Target, an FABP domain-containing protein from Macrostomum lignano: MANSELFGKWSSYRDENLEAVFTAMGVSWIGKKLGSKLNVSVSIEDASSGGSEEVQLSVKSLVLNTETRLPIDSIARWNGGTSTELNCLACWEDGKLVIHMGEAASAEELKRSGRKQVRELLDSGELLLTIIWDGITAKRWFRRD

Starting antibody Fv, numbered sequentially along its heavy (H:) and light (L:) chains, with unprefixed residues belonging to the target: VH: QVQLVQSGAEVKKPGSSVKVSCKASGGSSSSLAVSWVRQAPGQGLEWMGSIDASEGYINYAQKFQGRVTITADESTSTAYMELSSLRSEDTAVYYCARVYFIAADHWGQGTLVTVSS VL: DIQMTQSPSSVSASVGDRVTITCRASQGVLFFLNWYQQKPGKAPKLLIYAVDTLESGVPSRFSGSGSGTDFTLTISSLQPEDFATYYCQQILFNFTFGQGTKVEIK

Every structure here, and every gain or loss in binding, is a computational estimate rather than a measurement.

## Round 1: H:55 and L:95

Given H:E55W and L:F95K, the binder is predicted to bind much worse. In the starting design, H:Glu55 lies against Lys33, and L:Phe95 covers Ser28, Trp29 and Ile30. The variant cannot be placed reliably, but removing an acid beside lysine and putting a charge beside nonpolar side chains could both be costly.

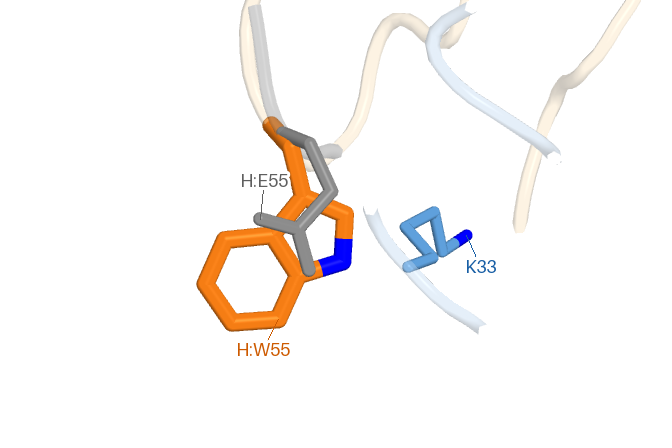
H:E55W near Lys33, overlaid on the earlier pose, with the old side chain gray, the new orange and the target blue. The close-ups each come from a single predicted structure, whose polar contacts are dashed; the text follows the consensus of the predictions, so the two can differ.

## Round 2: H:101, L:30 and L:92

Relative to the best design so far, H:F101W with L:L30D and L:L92F is expected to bind far worse. Originally, H:Phe101 touches Leu34, L:Leu30 meets Leu64 and Ser83, and the L:Leu92 backbone hydrogen-bonds to Ser28. No dependable pose emerges. The larger rings may crowd the interface, and aspartate is a poor partner for leucine.

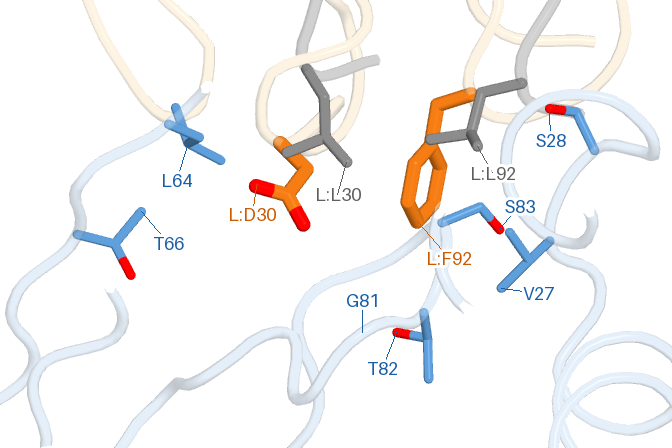
L:L92F and L:L30D with Ser28, Leu64 and Ser83.

## Round 3: H:50 and H:55

For H:S50E with H:E55Y, the computed verdict is detrimental. H:Ser50 sits against Trp29, where a longer, charged side chain may be hard to bury, while tyrosine removes the acid near Lys33. The new contacts are uncertain.

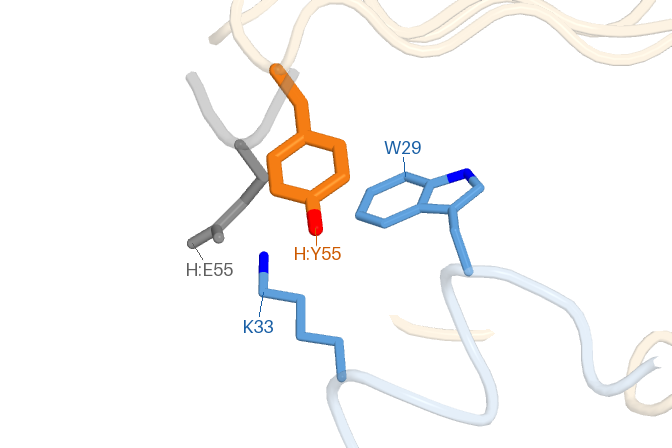
H:E55Y with Trp29 and Lys33.

## Round 4: L:94 and L:95

Together, L:N94S and L:F95H are predicted to disfavor complex formation. L:Asn94 only grazes Ser28, whereas L:Phe95 also reaches Trp29 and Ile30. Histidine offers a smaller, more polar ring, but without a trustworthy pose neither mutation can be singled out.

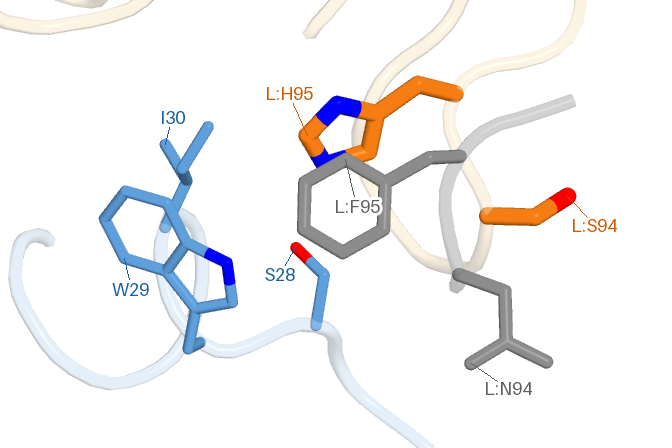
L:F95H and L:N94S with Ser28, Trp29 and Ile30.

## Round 5: H:99, H:101 and L:30

With H:V99Y, H:F101V and L:L30Y in place, the binder is expected to bind more loosely. H:Val99 fits against Trp29 and Ile30 in the target's helix, where tyrosine may be too large. The other mutations shrink the side chain facing Leu34 and enlarge the one facing Leu64. The resulting pose is unresolved.

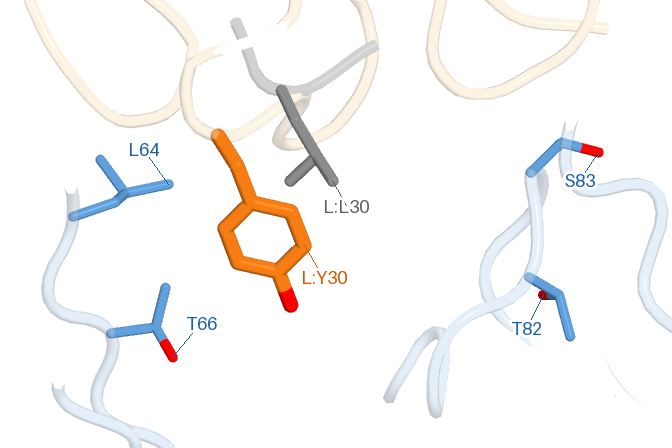
L:L30Y with Leu64 and Ser83.

## Round 6: H:52 and L:92

If the binder receives H:D52N and L:L92N, it is predicted to bind much worse. H:Asp52 rests on Trp29 and forms a salt bridge with Lys33, which neutral asparagine cannot reproduce. Replacing L:Leu92 might also unsettle the backbone that holds Ser28, though the variant's placement is too uncertain to tell.

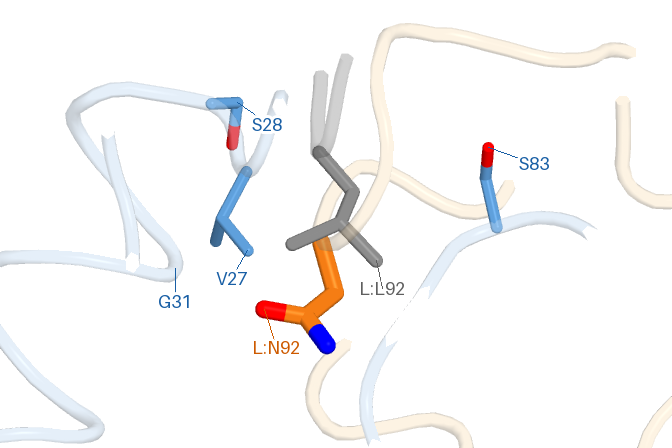
L:L92N with Val27, Ser28 and Gly31.

## Round 7: H:50, L:29 and L:31

Against the best design so far, H:S50W with L:V29N and L:F31Y has far weaker modelled binding. Tryptophan adds considerable bulk where H:Ser50 meets Trp29, and tyrosine adds a hydroxyl where L:Phe31 meets nonpolar Leu34 and Val63. L:Val29 merely brushes Ser83. Crowding is plausible, but no reliable pose confirms it.

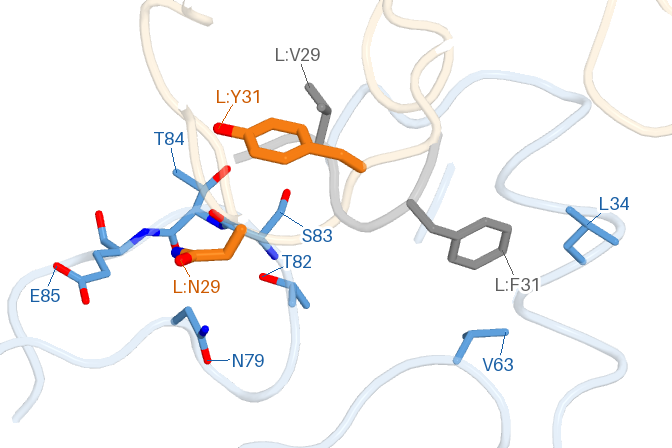
L:F31Y and L:V29N near Leu34, Val63 and Ser83, overlaid on the earlier pose.

## Round 8: L:31 and L:91

For L:F31I with L:I91V, the predicted verdict is strongly beneficial, and both carry forward. L:Ile31 gives up Leu34 but keeps Val63, while L:Val91 retains its packing on Ile30 and its backbone hydrogen bond to Ser28. L:Phe32 now reaches Val63, and the H:Ser50 backbone hydrogen-bonds to Trp29. The smaller side chains may let the surfaces settle together.

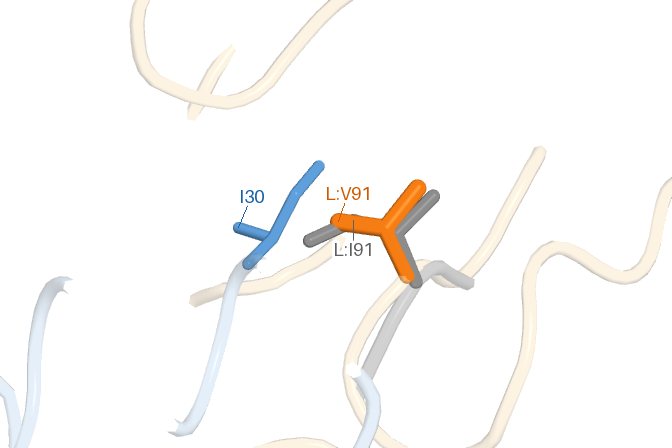
L:I91V beside Ile30.

## Round 9: L:30 and L:31

L:L30P with L:I31V is expected to disfavor complex formation. Proline keeps the contact with Leu64 but loses Ser83, and valine still touches Val63. Proline's constrained backbone or valine's reduced surface may spoil the fit of CDR-L1 against these target loops.

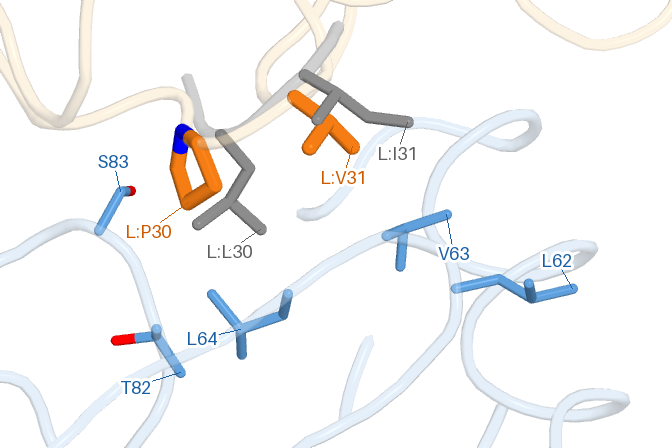
L:L30P and L:I31V with Val63, Leu64 and Ser83.

## Round 10: H:59 and L:92

Once H:N59V and L:L92P are introduced, the binder is predicted to bind far more loosely. H:Asn59 packs against Trp29 and hydrogen-bonds to its backbone, a bond valine's side chain cannot make. Proline could distort the backbone with which L:Leu92 grips Ser28. No convincing pose is found.

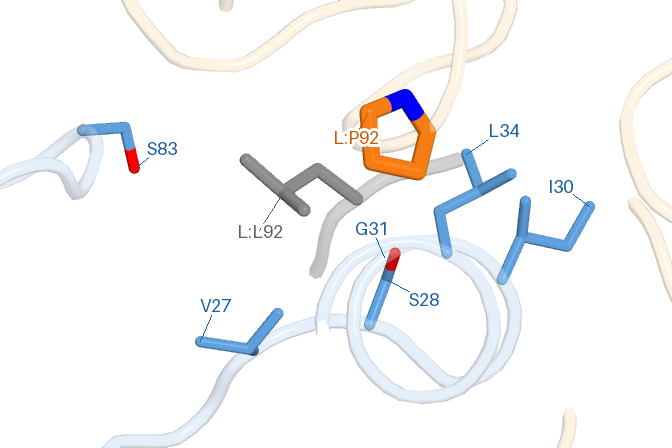
L:L92P with Val27, Ser28 and Ile30.

## Round 11: L:30, L:94 and L:95

Given L:L30G, L:N94D and L:F95H, the binder is predicted to bind better, and this becomes the best design so far. The mutated positions actually touch less: L:Gly30 only skims Val63 and Leu64, L:Asp94 has no stable contact, and L:His95 keeps just Ile30. The H:Ser50 hydrogen bond also disappears.

However, L:Asp1 and L:Ile2 now engage Ser83, and L:Gln27 hydrogen-bonds to the Thr82 backbone, suggesting a closer approach to this loop. L:F95H also appeared in round 4, so its effect may depend on its neighbors.

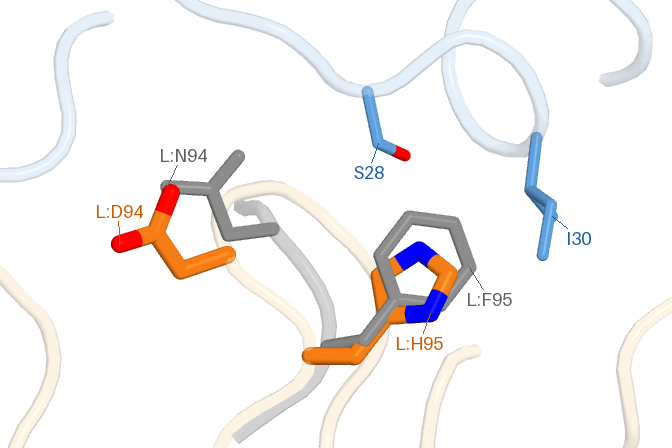
L:F95H and L:N94D near Ser28 and Ile30, with the old binder overlaid on the new pose.

## Round 12: L:32 and L:93

Relative to the best design so far, L:F32L with L:F93W is expected to bind much worse. L:Phe32 spans Ile30, Gly31, Leu34 and Val63, whereas leucine reaches only Leu34. L:Trp93 gains a backbone hydrogen bond with Ser28 but loses Gly26. Elsewhere, contacts along the helix shift and L:Asp1 releases Ser83. The added bond apparently cannot offset these losses.

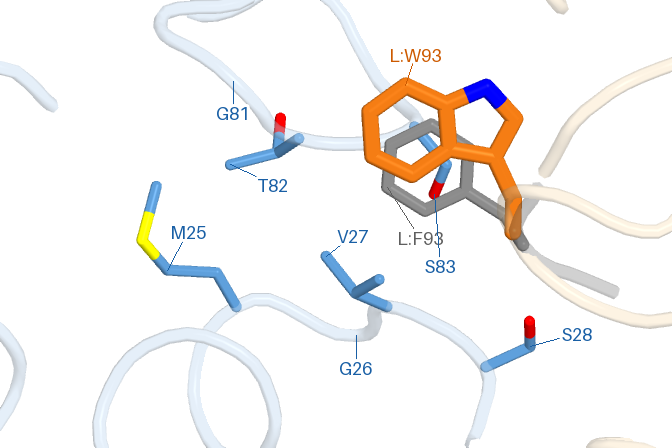
L:F93W with Gly26, Val27, Ser28 and Ser83.

## Round 13: H:100 and L:91

For H:Y100K with L:V91N, the computed verdict is beneficial, and both are kept. Neither tyrosine nor lysine at H:100 makes lasting target contact, and L:Asn91 meets Ser28 and Ile30 as valine did. L:Asp1 and L:Gln27 lose hydrogen bonds to Ser83, and L:His95 leaves Ile30. The contacts do not explain the gain.

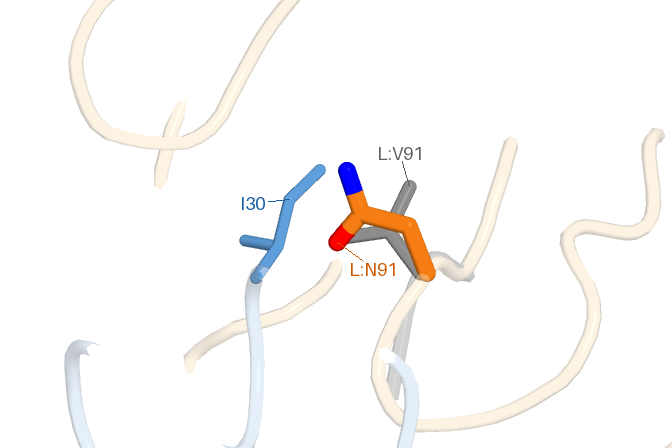
L:V91N beside Ile30.

## Round 14: H:55 and L:92

H:E55Q with L:L92Y is predicted to disfavor complex formation strongly. H:Glu55 is by now only marginally in touch with Lys33, but L:Leu92 both bonds to Ser28 and packs against Leu64. Tyrosine may not fit that space, although the variant yields no dependable pose.

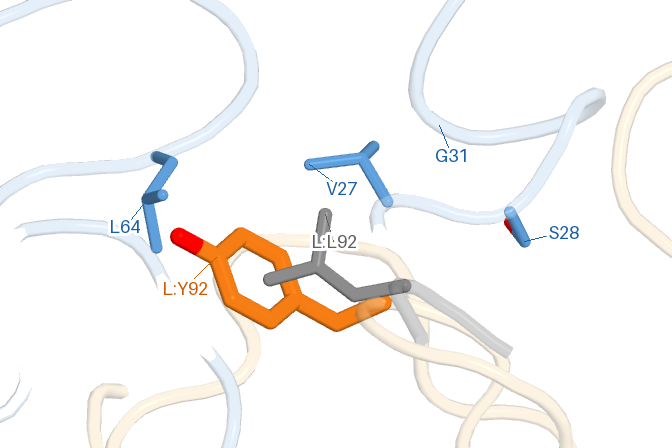
L:L92Y near Ser28 and Leu64, overlaid on the earlier pose.

## Round 15: H:52 and L:31

With H:D52N and L:I31F in place, the binder is expected to bind far more loosely. The charge that pairs with Lys33 is removed again. L:Ile31 now both packs on Val63 and shares a backbone hydrogen bond with it, which the restored ring might disturb. With the pose uncertain, either could be responsible.

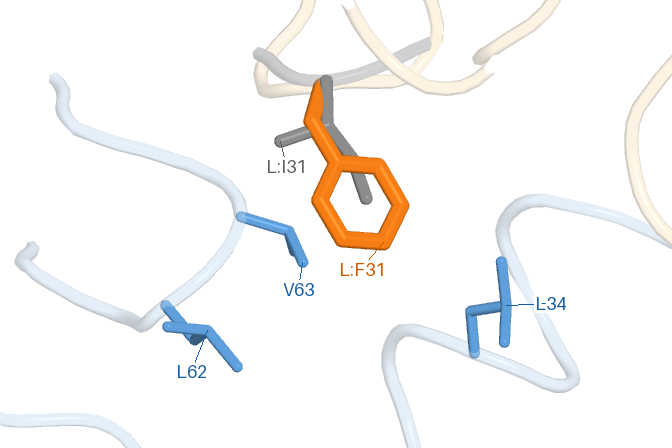
L:I31F with Leu34, Leu62 and Val63.

## Round 16: H:102 and L:94

If given H:I102F and L:D94Q, the binder is predicted to bind much worse. The local contacts persist: H:102 rests on Leu34, and L:94 grazes Gly26. Yet H:Ala33 and H:Ser50 lose Trp29, and the salt bridge from H:Asp52 to Lys33 breaks. The larger ring may push the heavy chain off the helix.

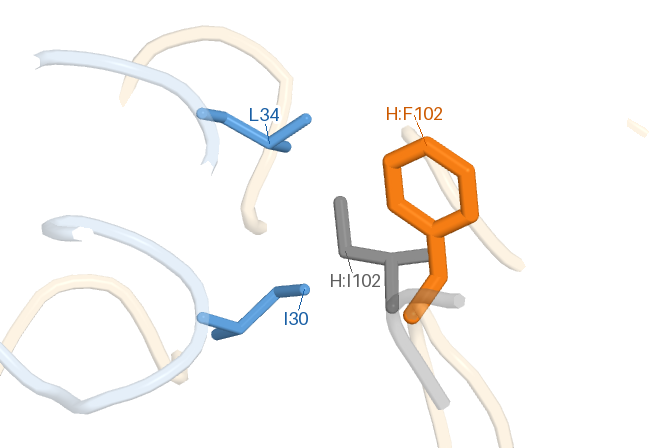
H:I102F with Ile30 and Leu34.

## Round 17: H:50, H:59 and H:101

Compared with the best design so far, H:S50G with H:N59A and H:F101I is expected to bind worse. H:Gly50 scarcely reaches Trp29, H:Ala59 still touches it but loses the hydrogen bond, and H:Ile101 only brushes Ile30 and Leu34. New contacts from L:Gln27 to Ser83 and L:His95 to Ile30 seem insufficient compensation.

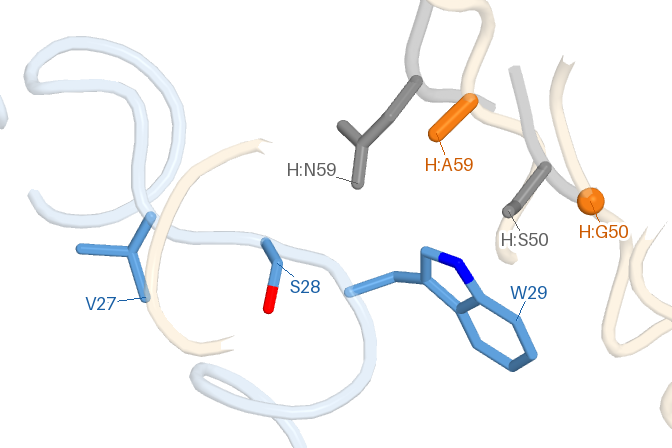
H:N59A and H:S50G with Ser28 and Trp29.

## What the predictions favor

The best design overall comes from round 13 and carries H:Y100K, L:L30G, L:F31I, L:I91N (by way of valine), L:N94D and L:F95H. It has a confidently modelled interface and is predicted to bind far better than the start.

Final design: VH: QVQLVQSGAEVKKPGSSVKVSCKASGGSSSSLAVSWVRQAPGQGLEWMGSIDASEGYINYAQKFQGRVTITADESTSTAYMELSSLRSEDTAVYYCARVKFIAADHWGQGTLVTVSS VL: DIQMTQSPSSVSASVGDRVTITCRASQGVGIFLNWYQQKPGKAPKLLIYAVDTLESGVPSRFSGSGSGTDFTLTISSLQPEDFATYYCQQNLFDHTFGQGTKVEIK

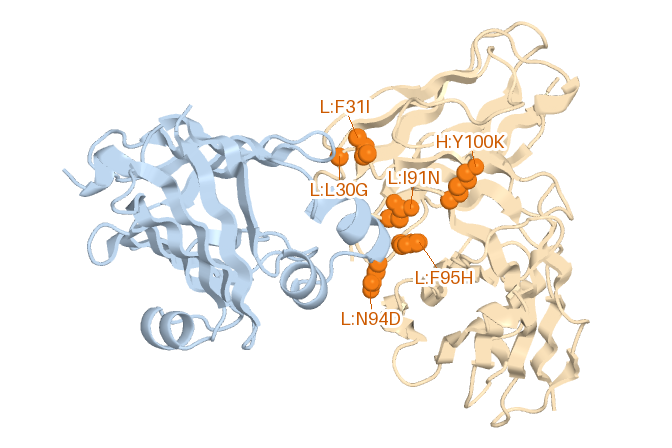
The final complex, with the target pale blue, the binder pale orange and side chains that differ from the start as orange spheres.

Because mutations always come in groups, preferences at single positions are inferences. The predictions favor a close fit around the helix from Trp29 to Leu34. Trp29 is enclosed by small H:Ala33 and H:Ser50, aromatic H:Tyr57 and hydrogen-bonding H:Asn59, with acidic H:Asp52 alongside to pair with Lys33. Ile30 and Leu34 suit the nonpolar surface of H:Val99, H:Phe101, H:Ile102 and the broad ring of L:Phe32.

On the flanking loops, the backbones of L:91 and L:92 hold Ser28. L:91 accommodates isoleucine, valine or asparagine, whereas every variant replacing L:Leu92 fares far worse. The models favor glycine at L:30, isoleucine at L:31 against Val63, and phenylalanine at L:93 between Gly26 and Ser83.

They argue against neutralizing H:Asp52, adding bulk at H:50, H:99 or H:102, introducing proline at L:30 or L:92, and stripping away the side chains that cover the helix.